Substitutions in a minibinder against an Achromobacter DUF7674 family protein

Target sequence: MMEVLRGFVNKFRQCEFIRCGLEDEVEYWGEDIPVMLLFARIGREIVENFDKTPLETRRWIFSLIEEGMSDPDLNLQNHVATGLLEALDGSMKRDGYAMGDEISCQLGKQSQEYLVEWQKWSN

Starting binder, 65 residues: MTEAERLERLKGLFRRLSRAIEDADPDEAVRVYNQVKELTTDEETIDRAGSFVSAARFRARKAAR

This is the structural model for those sequences.
Amino acid sequence: MMEVLRGFVNKFRQCEFIRCGLEDEVEYWGEDIPVMLLFARIGREIVENFDKTPLETRRWIFSLIEEGMSDPDLNLQNHVATGLLEALDGSMKRDGYAMGDEISCQLGKQSQEYLVEWQKWSN
Amino acid sequence: MTEAERLERLKGLFRRLSRAIEDADPDEAVRVYNQVKELTTDEETIDRAGSFVSAARFRARKAAR
């Protein structure tokens, strides 16, 4: 359901750089923005700000992602996987990005398994 | 075409992509994705559209179980 998806997205607003990114997307696209774009923005903001993110905040962010990947709601899993995680993976594999291994180590088991399988199919 | 007109067309295409996820219709998602590529060369926008195709395929795979 759409409210479940937006509720999950809203949990990330406690993190200022994510909140600001989400607000920018809504300003650009309008309030009826497809929620998938919000999930993708979260993934990109995590990567863009990872080196400046305190360890406690990193743990919280990645725990929340794993909670979404472990949720029995398949629609939520789908948006976390294809929206958030694919955007995160693409962003951390850009030229010159140095923290990709550290991000990979922070991902929970369900998240890592998805990206391993997705990387095989995207090649 | 103005940038405002381009943005409105892109928004429409992304709403159709969202519908394709809801319908578990990856073929429609691919058709709309191709229309996004005709409308813009911005790689970030094209990559965002690609996530919707992945989501439609994800849903179609789960529904097939």
């Amino acid at each position: 359901m759409m409210e479940v998806l937006r509720g999950f997205v809203n949990k990330f607003r406690q993190c200022e750089f994510i909140r600001c990114g989400l607000e920018d997307e809504v300003e650009y696209w309008g309030e009826d923005i497809p929620v998938m774009l919000l999930f993708a923005r979260i993934g990109r903001e995590i990567v863009e700000n990872f080196d400046k993110t305190p360890l406690e905040t990193r743990r919280w962010i990645f725990s929340l992602i794993e909670e979404g990947m472990s949720d029995p709601d398949l629609n939520l899993q789908n948006h976390v996987a294809t929206g958030l995680l694919e955007a995160l993976d693409g962003s951390m594999k850009r030229d010159g990005y140095a923290m990709g291994d550290e991000i990979s180590c922070q991902l929970g088991k369900q998240s890592q398994e998805y990206l391993v399988e997705w990387q095989k199919w995207s090649n | 075409m103005t940038e405002a007109e381009r943005l409105e067309r892109l928004k429409g295409l992304f709403r159709r992509l969202s519908r394709a996820i809801e319908d578990a219709d990856p073929d429609e998602a691919v058709r709309v994705y191709n229309q996004v590529k005709e409308l813009t060369t911005d790689e970030e926008t094209i990559d965002r559209a690609g996530s919707f195709v992945s989501a439609a395929r994800f849903r179609a795979r789960k529904a097939a179980r």

The site on this DUF7674 protein is mostly helical. It includes aromatic and nonpolar residues (Tyr28, Trp29, Met36, Leu37, Tyr114), polar and charged ones (Glu25, Arg41, Arg44, Asn78, Thr82, Glu86), and a loop carrying Asp32 and Pro34. The starting binder, which is the first running best, faces it with helices 1 and 3. All structures here are computed, so every binding outcome is a prediction rather than a measurement.

Mutant 1. Q: Binder Lys11, in helix 1, rests against target Trp29 and hydrogen-bonds to its backbone. How does p.Lys11Gln rate as a change to predicted binding? A: Harmful, most likely. Gln11 keeps both interactions and adds target Pro34, but the binder shifts and its Arg48 loses a salt bridge to target Glu25. The cost may therefore lie away from the substitution itself.

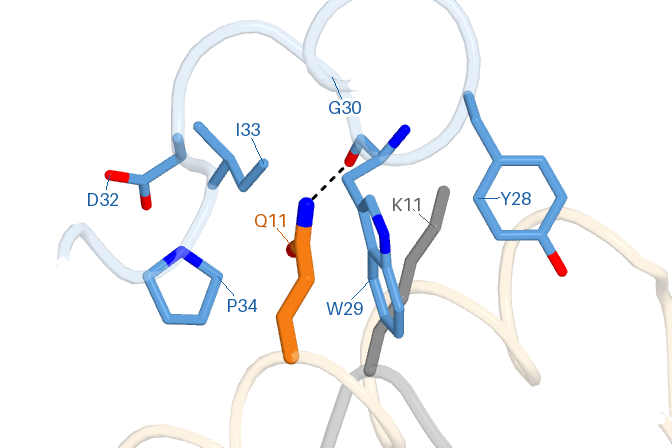
The p.Lys11Gln site, with the old side chain gray, the new one orange, and target residues including Trp29, Asp32 and Pro34 blue. These views use one predicted model apiece and draw its polar contacts as dashes; the discussion ignores those that don't recur across predictions.

Mutant 2. Q: Binder Phe52, in helix 3, lies against target Pro34, Met36 and Leu37. If p.Phe52Ile were adopted, would it be worth keeping? A: No, predicted binding declines. Ile52 only grazes target Met36 and Thr82, and the binder moves. A shorter, branched side chain probably cannot cover the nonpolar patch as the ring does.

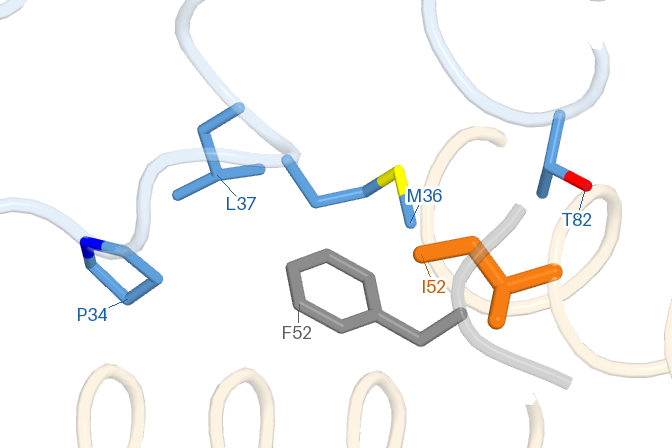
The p.Phe52Ile site with target Pro34, Met36, Leu37 and Thr82.

Mutant 3. Q: Binder Phe58, in helix 3, contacts target Gln77, Asn78, Thr82 and Tyr114. Is binding preserved, improved or reduced following p.Phe58Ser? A: Greatly reduced, in the model. Ser58 hydrogen-bonds to target Asn78, but the ring's packing is gone, as is the bond from binder Ser54 to target Glu86. A small polar group seems a poor exchange for a broad aromatic surface.

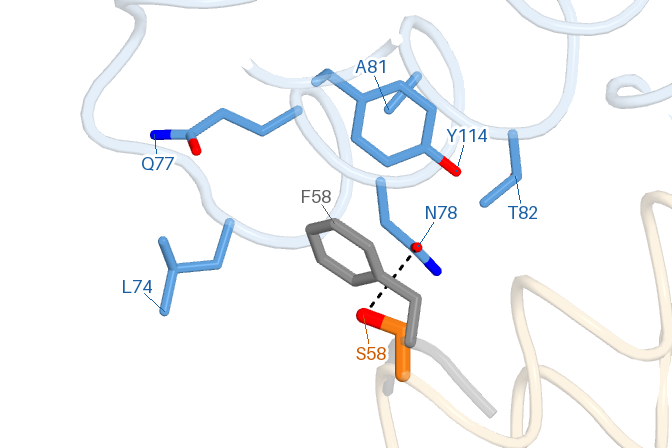
The p.Phe58Ser site with target Gln77, Asn78, Thr82 and Tyr114.

Mutant 4. Q: Binder Lys11 engages both the surface and the backbone of target Trp29. True or false: with p.Lys11His, the binder no longer binds as well as the running best. A: True, it is predicted to bind far less well. The mutant cannot be placed reliably on the target, so there are no new contacts to explain the loss.

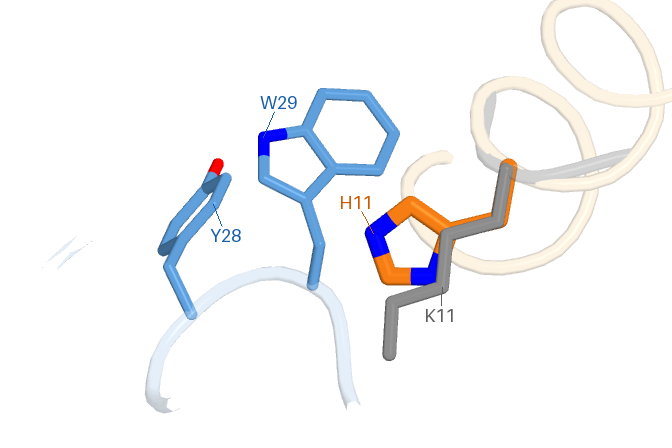
The p.Lys11His mutant laid onto the earlier pose, beside target Tyr28 and Trp29.

Mutant 5. Q: Binder Arg48, in helix 3, forms a salt bridge with target Glu25 and touches Leu37, but lies near the target's like-charged Arg41 and Arg44. Predict the effect of p.Arg48Tyr on complex formation. A: It is predicted to be disfavoured. Tyr48 meets target Leu37, Ala40 and Arg44 in a shifted pose. Losing the salt bridge may outweigh any relief from repulsion.

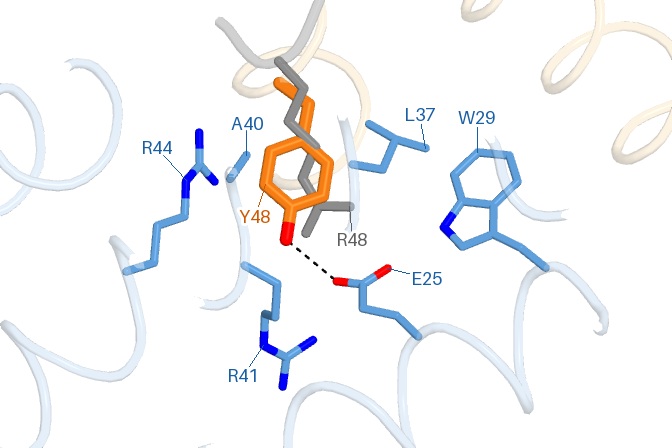
The p.Arg48Tyr site with target Glu25, Leu37, Ala40, Arg41 and Arg44.

Mutant 6. Q: Binder Glu22, in helix 1, just brushes target Met2. Is p.Glu22Asp harmful or helpful to the complex? A: Neither; it is predicted to be roughly neutral and is not kept. Asp22 has no consistent partner, although binder Ser18 now meets target Pro34. Shortening a peripheral side chain while keeping its charge probably disturbs little.

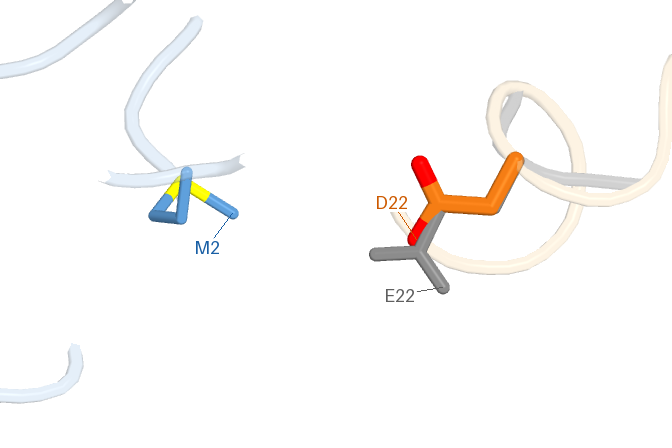
The p.Glu22Asp site with target Met2.

Mutant 7. Q: Binder Ala55, in helix 3, sits against target Thr82, and its backbone hydrogen-bonds to target Asn78. Rate p.Ala55Arg as a change to predicted binding. A: Harmful, most likely. Arg55 packs and hydrogen-bonds with target Thr82 and Tyr114, but the binder shifts and its Ser54 lets go of target Thr82 and Glu86. The long side chain appears to gain contacts at its neighbour's expense.

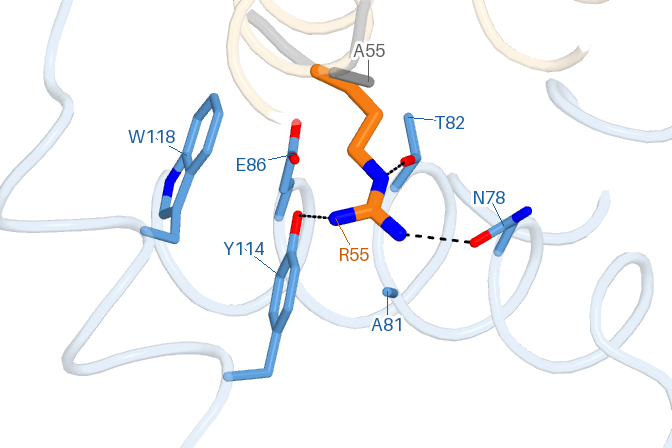
The p.Ala55Arg site, old binder laid onto the new pose, with target Asn78, Thr82, Glu86 and Tyr114.

Mutant 8. Q: Binder Lys62, late in helix 3, scarcely reaches target Leu74. Would p.Lys62Val be worth keeping for binding purposes? A: Yes, predicted binding improves, and this becomes the running best. Val62 settles against target Leu74, plausibly because a compact nonpolar group suits leucine better than a flexible, charged one. Binder Ala55 also gains target Met36, while binder Lys11 loses its backbone bond to target Trp29.

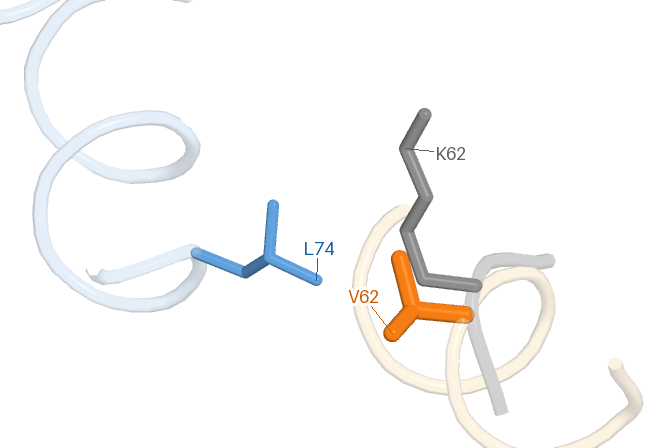
The p.Lys62Val site with target Leu74.

Mutant 9. Q: With Val62 in place, binder Phe52 still covers target Pro34, Met36 and Leu37. Is binding preserved, improved or reduced following p.Phe52Ile in this background? A: Reduced, by prediction. Ile52 leaves that patch for target Thr82, and in the shifted pose binder Arg48 loses target Glu25. Isoleucine again seems unable to stand in for the ring.

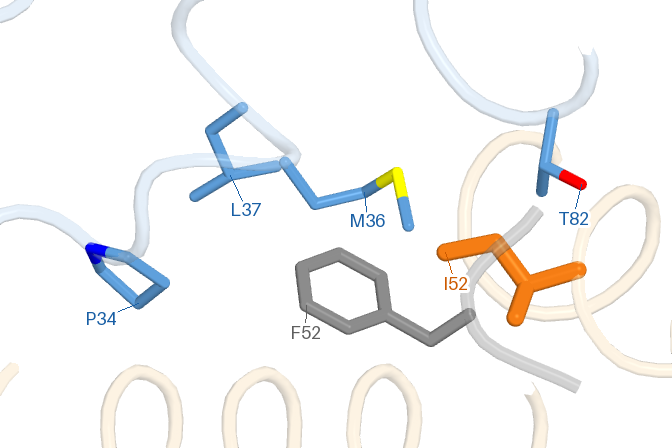
The p.Phe52Ile site with target Pro34, Met36, Leu37 and Thr82.

Mutant 10. Q: The substitution p.Phe52Lys replaces the same binder ring over target Pro34, Met36 and Leu37. True or false: this mutant no longer binds as well as the running best. A: True, it is expected to bind less well. Lys52 finds no lasting contact, and the binder docks differently. A charged tip is probably ill suited to this nonpolar patch.

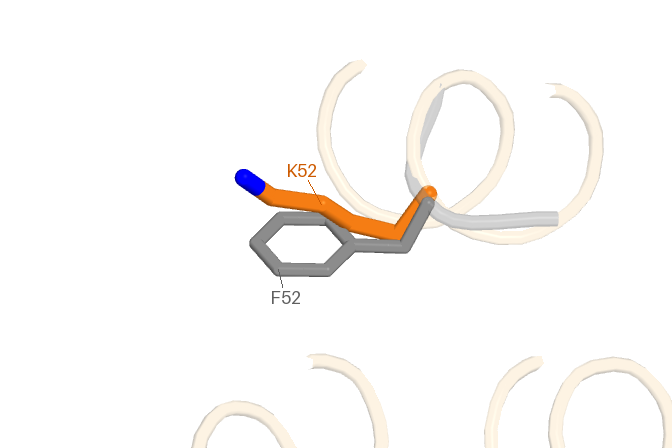
The p.Phe52Lys site, old binder laid onto the new pose, with no target residue near enough to draw.

Mutant 11. Q: Binder Ala55 now touches target Met36 and Thr82 and keeps its backbone bond to target Asn78. Predict the effect of p.Ala55Tyr on complex formation. A: It is predicted to be strongly disfavoured. Tyr55 reaches target Thr82, Glu86 and Trp118 and hydrogen-bonds to the backbone of target Ala87. The binder moves, and its Ser51 loses a bond to the backbone of target Thr82. As with arginine, bulk here seems to displace the helix.

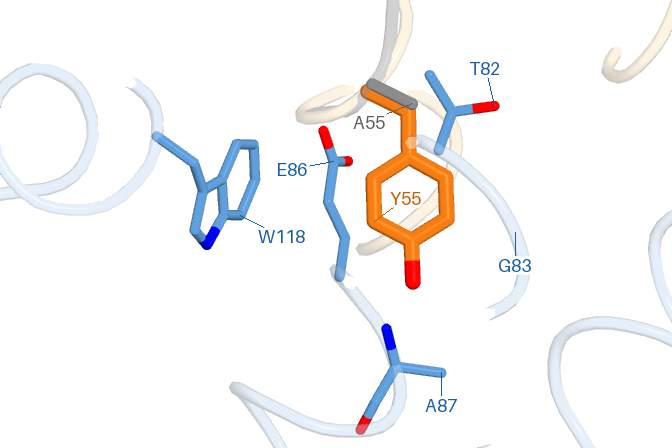
The p.Ala55Tyr site, old binder laid onto the new pose, with target Thr82, Glu86, Ala87 and Trp118.

Mutant 12. Q: Binder Phe14, in helix 1, presses against target Trp29 and Leu37. Is p.Phe14Trp harmful or helpful to the complex? A: Very harmful, in the model. Trp14 keeps both partners and adds target Pro34, but the pose shifts and binder Arg48 loses its packing and backbone bond with target Leu37. The larger ring may crowd a surface that both helices share.

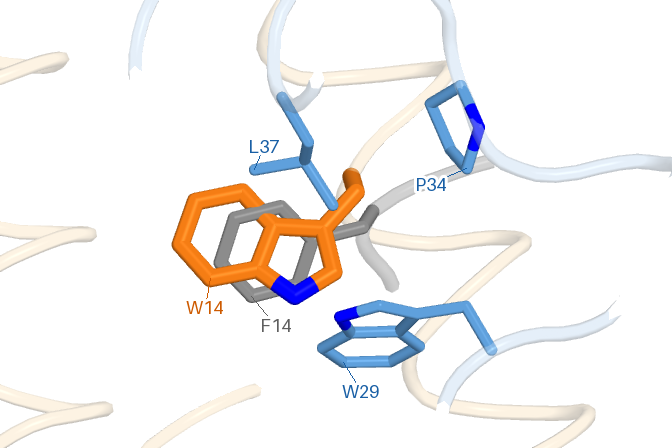
The p.Phe14Trp site with target Trp29, Pro34 and Leu37.

Mutant 13. Q: Binder Ser54, in helix 3, touches target Thr82 and hydrogen-bonds to target Glu86. Rate p.Ser54Asp as a change to predicted binding. A: Beneficial, most likely, and it joins Val62 in the running best. Asp54 lies against target Trp121 in a shifted pose, and binder Leu7 and Leu10 gain target Trp29. Repulsion from target Glu86 might encourage the move. Those leucine contacts also arise in poorer mutants, so they cannot alone explain the gain.

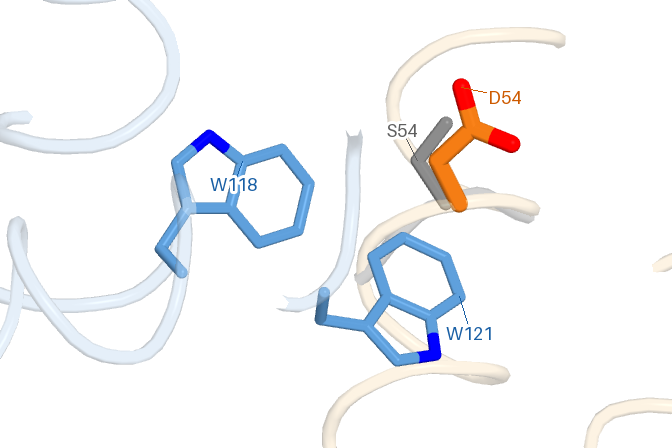
The p.Ser54Asp site, old binder laid onto the new pose, with target Trp118 and Trp121.

Mutant 14. Q: Binder Asp54 rests on target Trp121. If p.Asp54Pro were adopted, would it be worth keeping? A: No, predicted binding declines sharply. Pro54 meets target Trp118 instead, binder Glu44 loses its salt bridge to target Arg44, and binder Phe52 leaves target Leu37. Proline lacks the amide hydrogen that helical bonding needs, so it probably distorts helix 3.

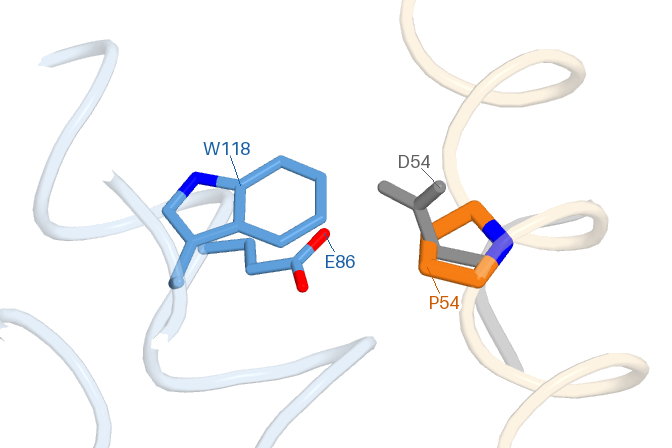
The p.Asp54Pro site, old binder laid onto the new pose, with target Glu86 and Trp118.

Mutant 15. Q: Binder Leu7, in helix 1, lies against target Tyr28 and Trp29. Is binding preserved, improved or reduced following p.Leu7Gln? A: Preserved, by prediction, and Leu7 stays. Gln7 touches both rings and adds a hydrogen bond to the backbone of target Tyr28, which may offset the loss of nonpolar character.

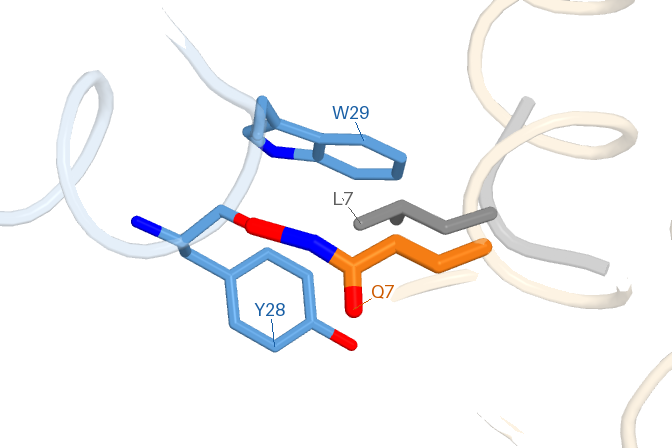
The p.Leu7Gln site with target Tyr28 and Trp29.

Mutant 16. Q: Binder Arg59, in helix 3, hydrogen-bonds to target Asn78. True or false: with p.Arg59Ala, the binder no longer binds as well as the running best. A: False; it is predicted to bind about as well, and the running best is unchanged. Ala59 makes no persistent contact. The lost bond apparently adds little, perhaps because water can replace it.

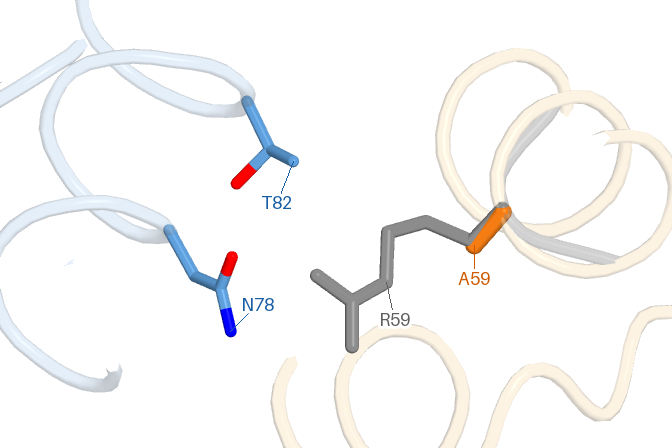
The p.Arg59Ala site with target Asn78 and Thr82.

Mutant 17. Q: Binder Phe14 now contacts target Trp29, Pro34 and Leu37. Predict the effect of p.Phe14Arg on complex formation. A: It is predicted to be strongly disfavoured. No dependable bound arrangement emerges, so contacts cannot be compared. Burying a charge against this nonpolar surface is a plausible cause.

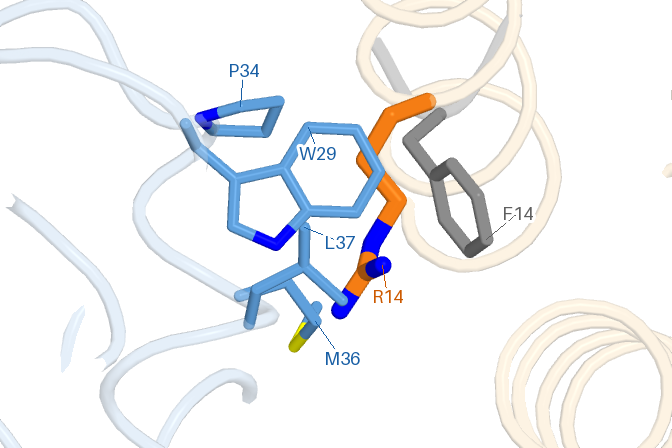
The p.Phe14Arg mutant laid onto the earlier pose, beside target Trp29, Pro34, Met36 and Leu37.

The best design of the series carries p.Ser54Asp and p.Lys62Val and is predicted to bind far better than the start. Its sequence is: MTEAERLERLKGLFRRLSRAIEDADPDEAVRVYNQVKELTTDEETIDRAGSFVDAARFRARVAAR

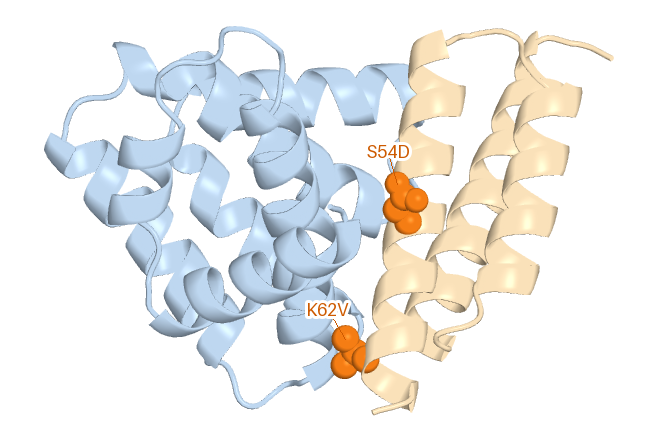
The final complex, with the target pale blue, the binder pale orange, and the side chains that differ from the start as orange spheres.

What this target wants, according to the predictions, is well-fitted aromatic packing. They favour phenylalanine at binder position 14, against target Trp29, Pro34 and Leu37, and at position 52, against target Met36 and Leu37. They also favour it over serine at position 58, where the final design meets target Tyr114, Glu117, Trp118 and Trp121. Around these rings, they favour binder Lys11 beside target Trp29 and Asp32, binder Arg48 paired with target Glu25, a small residue at binder position 55, and aspartate at 54. Valine is preferred to lysine at 62, although its contact with target Leu74 is not evident in the final pose.

Binder positions 7, 22 and 59 tolerate the substitutions tried. The predictions argue against positive charge at 14 or 52, a larger ring at 14, smaller side chains at 52 or 58, bulk at 55 and proline at 54. New contacts at a substituted residue are a poor guide on their own, because the binder can shift and give up others elsewhere.